Mutations in a minibinder against an Mth938-like domain-containing protein

The target was an Mth938-like domain-containing protein from Hyphomicrobiales.

Target sequence: MSHRGSILALPSGIRAITLDNITDIDAALIDLALAEPAGLDILIIGSGAQLTPISLTHKNKLKAAGVGCETMATGAAVRTYNLLTDEGRRAGALLIAVA

Starting minibinder sequence: MRFRYSPRSALLMFMNYVDAGAPEHAAEALKNAAIAYAASEDEEIIRSGARDLERAVESIEDEELRELMREKVEEYREIIEEARR

The two are predicted to dock like this:
Amino acid sequence: MSHRGSILALPSGIRAITLDNITDIDAALIDLALAEPAGLDILIIGSGAQLTPISLTHKNKLKAAGVGCETMATGAAVRTYNLLTDEGRRAGALLIAVA
Amino acid sequence: MRFRYSPRSALLMFMNYVDAGAPEHAAEALKNAAIAYAASEDEEIIRSGARDLERAVESIEDEELRELMREKVEEYREIIEEARR
């Protein structure tokens, strides 16, 4: 398998998601991340091949919950997520697959 | 109080945004790096913070972006200097 589909990695577990584009992120997916039992410090968003911002609605929802949000290309997002996890942060990653 | 970024993770994000050509994101990440340094429990890390930020900025290859980030370092290093007192 030379590539993988999109994923949502949370402290509670990693799961495949069917989104191919950052614009397909809906409120239910954000709510799922925010439902983490032990909480979430930051959600790293890998937007695909290039940095593409998430909607202001989603960004504000995360901010209102006290969860940091950083969007970057998926490759950079994976590296950032791994570093945050290694440092003991309660980090999540929503990673849109690169075609 | 624990800040959500370490100096390492904030600087990684800074360089990611520099590489993406995203100056506003880069500036925000640089500020977060300054805050992370200032929030460190290790005085040696705080002491090195201004130098570390300047080194990251000087590593930028794009001259216009480097100059813009130099201006931001001057603004944000005060966060670290205040914590050293």

All structures and binding outcomes described here were computed predictions, and none was measured experimentally.

The first design carried Y5->L, in the binder's N-terminal loop, and was predicted to bind worse than the starting sequence, the initial incumbent. The tyrosine had rested against target I42 and E70 and hydrogen-bonded to E70. Leucine cannot form that side-chain bond, and it only grazed target I42, L84 and R89. Nearby, binder R2 lost its contacts with target G88 and R89, while binder F3 gained target D41 and I42 and binder S9 bonded to target E87. These gains apparently did not make up for the losses.

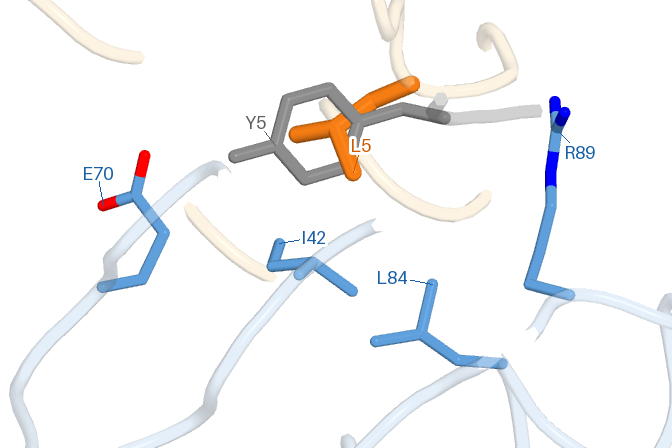
Y5->L with target I42, E70, L84 and R89, showing the old side chain in gray, the new one in orange and target residues in blue. Here and below, any dashes link polar atoms that lie close in one sampled model; a bond that most other predictions lack is treated as absent in the text.

With A22->S, in the loop after the binder's first helix, the design came out far behind in the prediction. Alanine had lightly touched target L51, whereas serine made no lasting contact. Binder A20 now met L51, but binder N16 lost target A76 and binder R2 lost its bond to the target G88 backbone. A hydroxyl may be unwelcome beside a leucine, although so faint a contact hardly explains so large a drop.

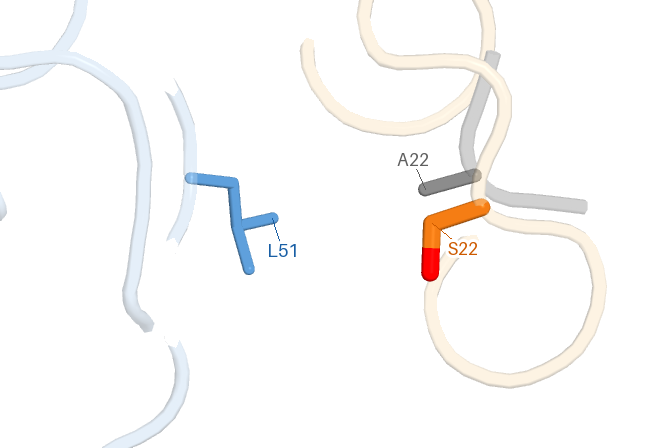
A22->S beside target L51.

The mutation Y5->K was predicted to bind far worse than the incumbent. The tyrosine's contacts with target I42 and E70 were given up, and the model could no longer place the binder reliably. Lysine might in principle have paired with E70, but a flexible, charged chain may be poorly suited to a site that also borders I42 and the positive R89.

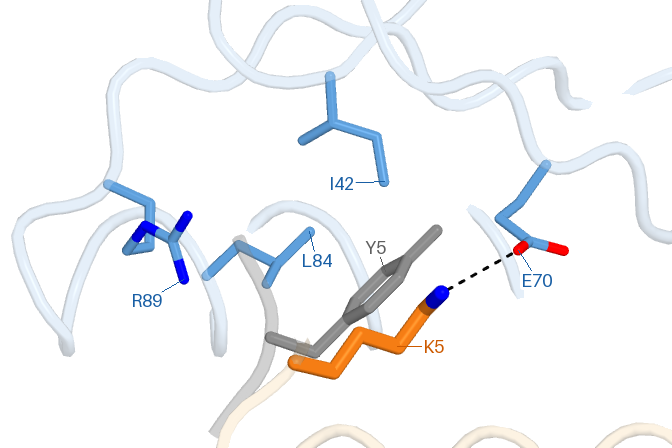
Y5->K with target I42, E70, L84 and R89.

A design combining F3->Y in the N-terminal loop with R8->N in the first helix fell far behind in the prediction. Binder F3 had only brushed target R89, and the tyrosine lay against target I42 instead. Binder R8 had leaned on target L83, presumably through its long aliphatic stem, while the shorter asparagine scarcely reached L83 and E87. Binder R2 also lost its contacts, and binder A20 gained target L51. Poorer coverage of L83 was a plausible cost, but the two mutations could not be separated.

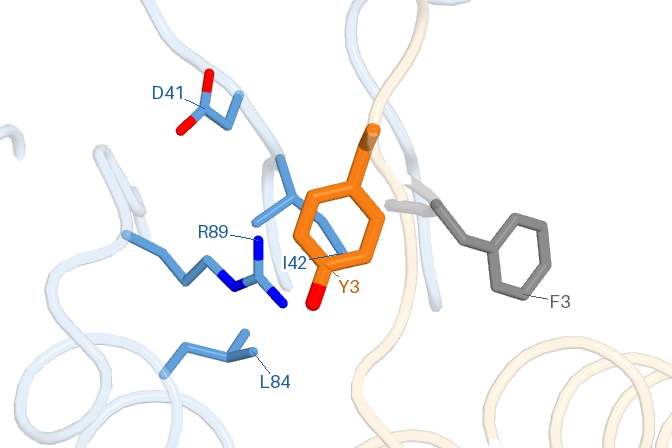
F3->Y with target D41, I42, L84 and R89, the old binder superposed on the new pose.

Introducing L12->K into the first helix gave a design predicted to bind far worse. The leucine had sat against target T80 and L83, and with lysine no dependable binding arrangement emerged. A charge is costly to bury against such a patch, and the nearby target R79 may have added repulsion.

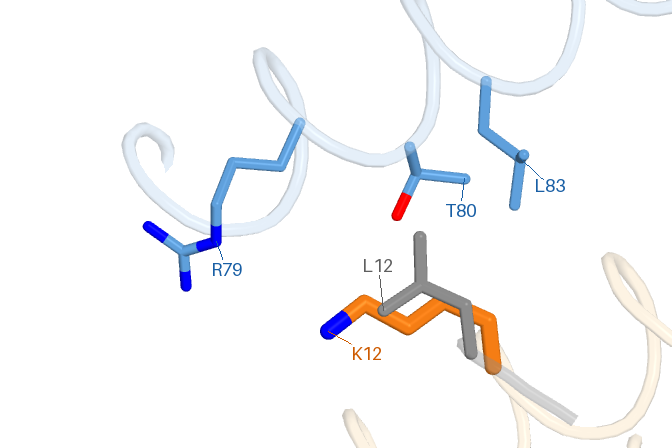
L12->K with target R79, T80 and L83.

The pair F3->Y and L12->V also came out far behind the incumbent in the prediction. The tyrosine traded phenylalanine's faint contact with target R89 for target D41 and I42, and binder R2 again lost G88 and R89. Valine kept target L83 but no longer reached T80. It is shorter than leucine and less favorable in a helix, which may have mattered, though the tyrosine could equally have been responsible.

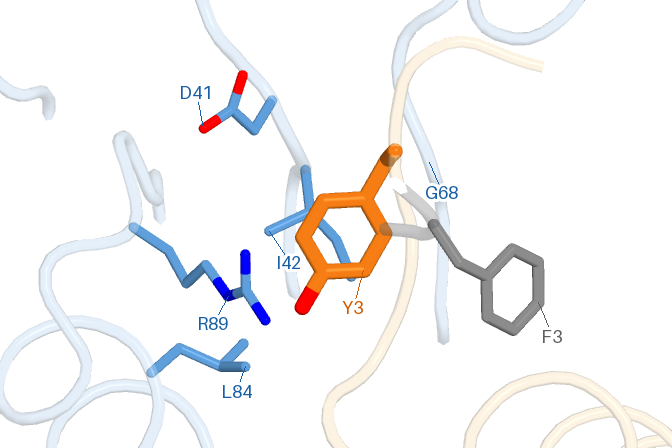
F3->Y with target D41, I42, G68, L84 and R89, the old binder superposed on the new pose.

The design with N16->E, in the first helix, was predicted to bind better and became the incumbent. Asparagine had touched target A76 and hydrogen-bonded to target T80. Glutamate kept A76 and exchanged the hydrogen bond for a salt bridge with target R79, a use of its extra length and negative charge that probably explained the gain. Binder F3 also settled against target D41, I42 and R89, while binder R2 lost G88 and R89. The R2 contacts were evidently dispensable here, so their loss was a doubtful explanation for the earlier declines.

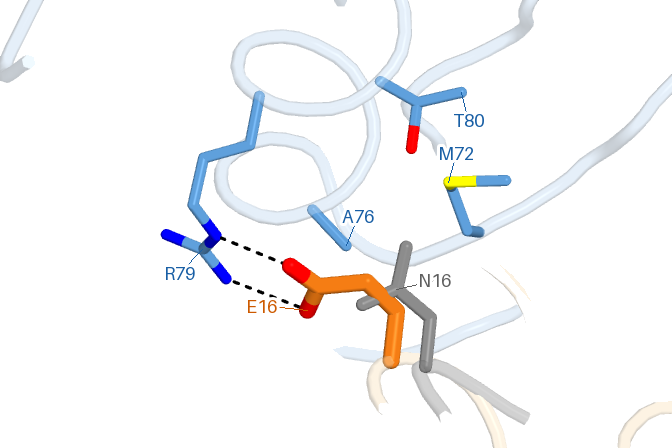
N16->E with target M72, A76, R79 and T80.

Added to this E16 background, Y5->P came out ahead in the prediction and was carried forward. Proline gave up the tyrosine's contacts with target I42 and E70, including the hydrogen bond, and merely skimmed target R89. The contacts therefore did not explain the improvement. Proline restricts the backbone and may have held the loop in a useful shape, which leucine and lysine would not do, although those two had been tested on the starting background.

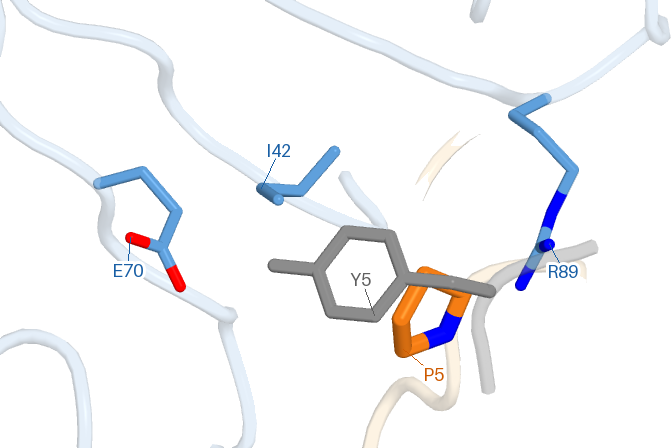
Y5->P with target I42, E70 and R89.

Against the new incumbent, M13->N in the first helix was predicted to bind far worse. Methionine had stretched across target E70, T80 and L84, and the asparagine design could not be positioned with any certainty. A short polar amide probably could neither fill that space nor replace the hydrophobic contact with L84.

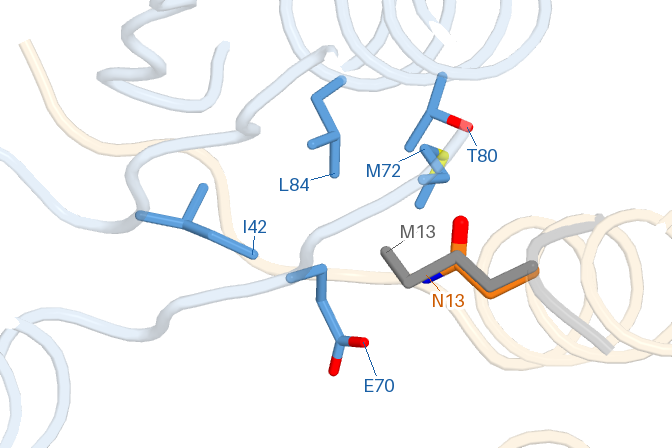
M13->N with target I42, E70, M72, T80 and L84, the variant superposed on the earlier design's pose.

Together, E16->D and A22->M left the design far behind in the prediction, with no trustworthy model of the complex. Binder E16 had contacted target A76 and paired with R79, and binder A22 had just reached target L51. Aspartate retains the charge but may have been too short for the salt bridge, while methionine may have crowded the loop. Either mutation could have caused the decline.

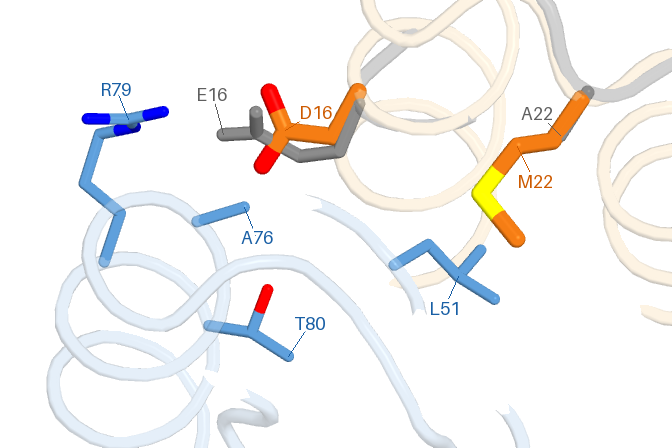
E16->D and A22->M with target L51, A76, R79 and T80, the variant superposed on the earlier design's pose.

The substitution Y17->H, in the first helix, was predicted to bind far worse. Tyrosine had lain against target L51 and M72 while hydrogen-bonding to target E70 and the backbone of T71. Histidine preserved only the M72 contact. Its smaller ring seemed unable both to cover the hydrophobic surface and to reach the polar partners.

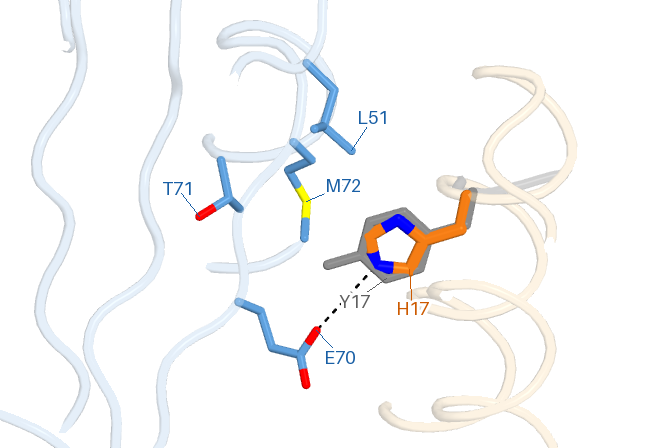
Y17->H with target L51, E70, T71 and M72.

In the N-terminal loop, F3->I produced a design that trailed the incumbent by a wide margin in the prediction. The phenylalanine had been lodged against target D41, I42 and R89, and with isoleucine the binder's placement became uncertain. Hydrophobicity alone seemed insufficient, perhaps because a flat ring fits beside an arginine better than a branched chain does.

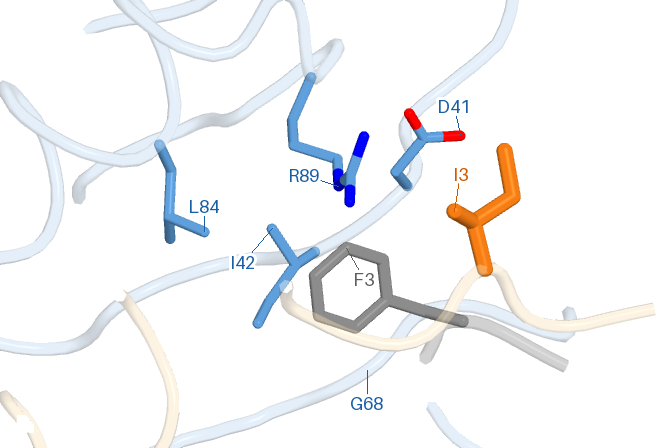
F3->I with target D41, I42, G68, L84 and R89.

The design carrying R8->V was predicted to bind far worse and yielded no reliable complex. Arginine's contact had been with target L83, which the hydrophobic valine might have been expected to suit. Like the asparagine tried earlier, however, valine is short and a poorer helix former, suggesting that reach or helix stability mattered at this position.

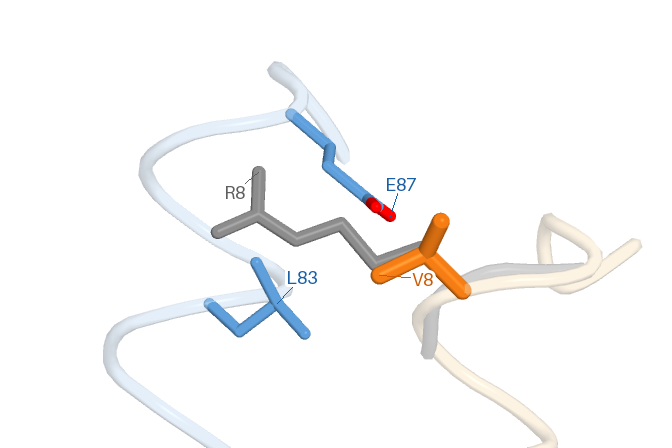
R8->V with target L83 and E87, the variant superposed on the earlier design's pose.

Combining L12->Q with Y17->G put the design far behind in the prediction, and its binding mode was left unresolved. Glutamine introduced a polar group where leucine had met target L83. Glycine removed the ring and hydroxyl that had engaged target L51, M72, E70 and T71, and it also tends to loosen helices. Both changes were plausibly harmful, but their shares were unknown.

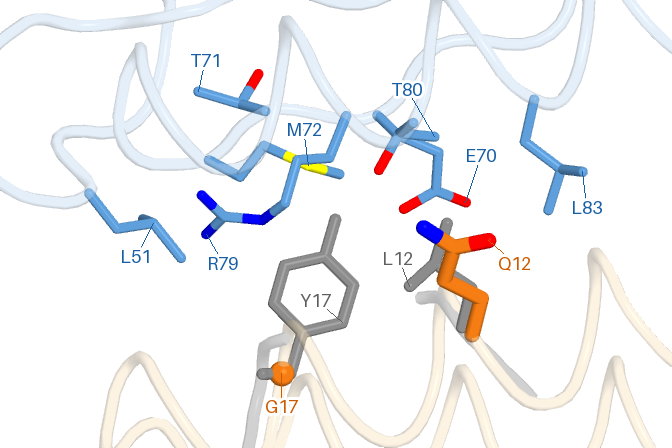
L12->Q and Y17->G with target L51, E70, T71, M72, R79, T80 and L83, the variant superposed on the earlier design's pose.

A design with Y17->F and A22->L was likewise predicted to bind far worse, without a credible placement on the target. Phenylalanine kept the ring that had met target L51 and M72 but lacked the hydroxyl for bonding to E70 and T71. Leucine added bulk where alanine had just touched L51. The result was consistent with a need for the hydroxyl, but did not isolate it from the loop mutation.

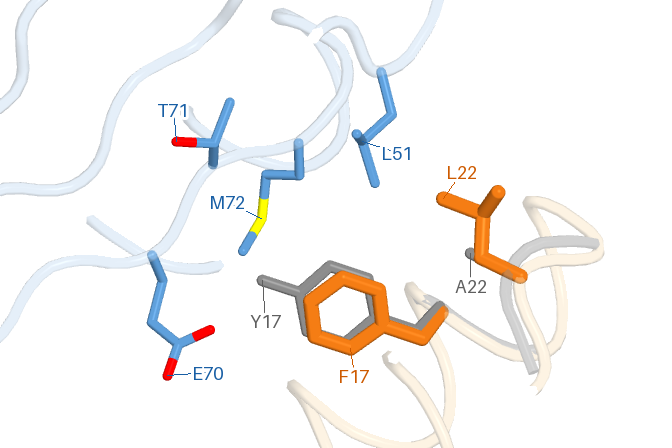
Y17->F and A22->L with target L51, E70, T71 and M72, the variant superposed on the earlier design's pose.

On its own, Y17->T came out far behind in the prediction, and the model found no convincing way to seat the binder. Threonine has a hydroxyl, but holds it close to the backbone, probably out of reach of target E70 and T71, and offers no ring for L51 and M72. Taken together, the variants at this position suggested that tyrosine's length, ring and hydroxyl worked as a unit.

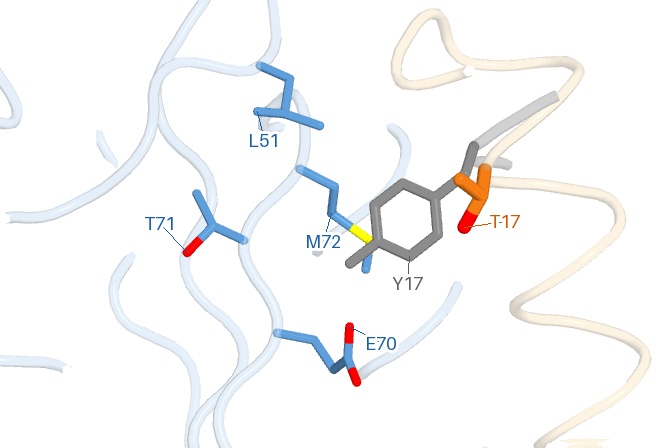
Y17->T with target L51, E70, T71 and M72.

With L12->M, predicted binding was about unchanged, and leucine was retained. In the incumbent, leucine by now contacted only target L83, whereas methionine reached R79, T80 and L83. The broader contact brought no clear benefit. Alongside the lysine, valine and glutamine designs, this suggested that the position needed an uncharged, nonpolar chain of at least leucine's length.

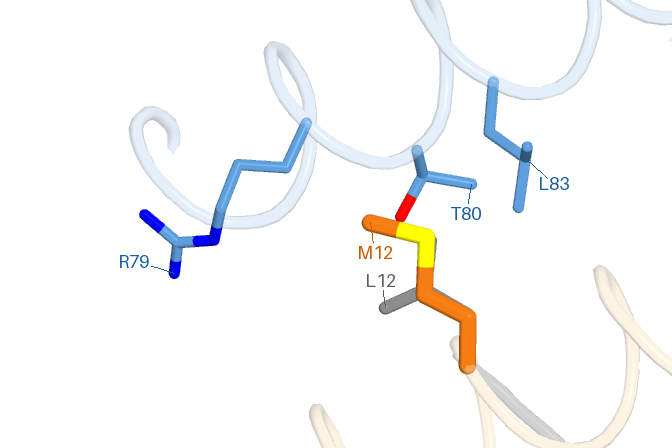
L12->M with target R79, T80 and L83.

The mutations M1->Q, at the N-terminus, and A20->Q, in the first helix, together came out ahead in the prediction, and both passed into the incumbent. Neither original residue had kept a consistent contact with the target. Binder Q1 only grazed target G66, while binder Q20 rested against target A73 and hydrogen-bonded to its backbone. Glutamine's long amide side chain suits an exposed loop backbone, making Q20 the likelier contributor, although neither mutation was tested alone.

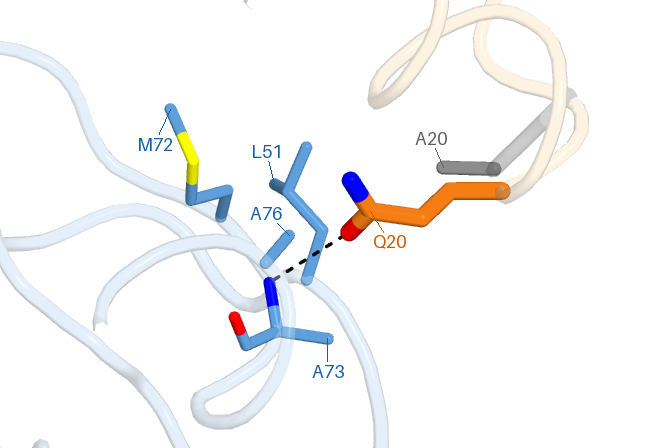
A20->Q with target L51, M72, A73 and A76.

The mutation S9->M, in the first helix, was predicted to bind far worse than that incumbent. Serine had contacted target L83, and methionine touched L83, L84 and E87. Binder F3 also gained target L84, and binder Q20 gained target M72. These added contacts did not account for the decline, though a large residue in a close-fitting position may have strained the interface.

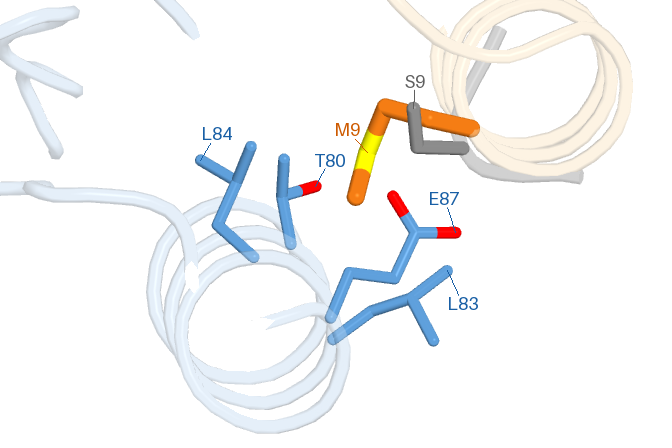
S9->M with target T80, L83, L84 and E87.

The best design overall carried M1->Q, Y5->P, N16->E and A20->Q. It was predicted to bind far better than the starting sequence, and its interface was modelled with confidence.

Final minibinder sequence: QRFRPSPRSALLMFMEYVDQGAPEHAAEALKNAAIAYAASEDEEIIRSGARDLERAVESIEDEELRELMREKVEEYREIIEEARR

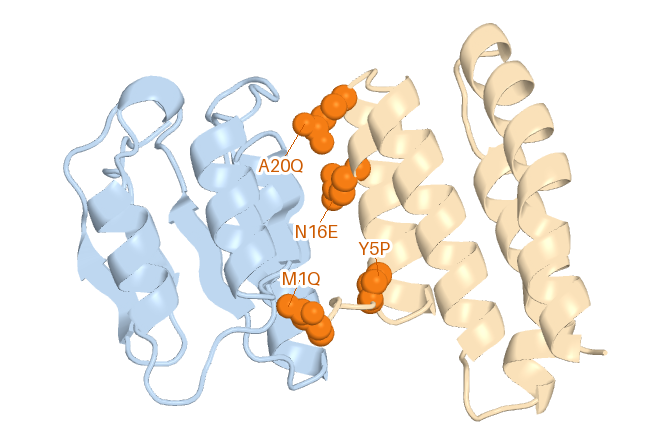
The final complex, with the target in pale blue, the binder in pale orange and the side chains that differ from the start as orange spheres.

For this target, the predictions favored an interface carried mainly by the binder's first helix. Methionine at binder position 13 covered target E70, T80 and L84, and tyrosine at 17 joined hydrophobic contact with target L51 and M72 to hydrogen bonds with E70 and T71. Target L83 was best met by a long side chain at 8, a small one at 9, and leucine or methionine at 12. Glutamate was favored at 16, opposite target R79, as was glutamine at 20 for the target A73 backbone, though only in company with Q1. In the N-terminal loop, the predictions preferred phenylalanine at 3, against target D41, I42 and R89, and proline at 5. The binder's R4 backbone bond to target R89, S6 bond to target E87 and H25 contact with target L51 persisted but were never tested by mutation.

The predictions disfavored lysine at binder positions 5 and 12, isoleucine at 3, short residues at 8, a short polar residue at 13, bulk at 9, and every replacement tried for Y17. Alanine remained the safest choice at 22, although the larger residues there were tested only alongside other mutations.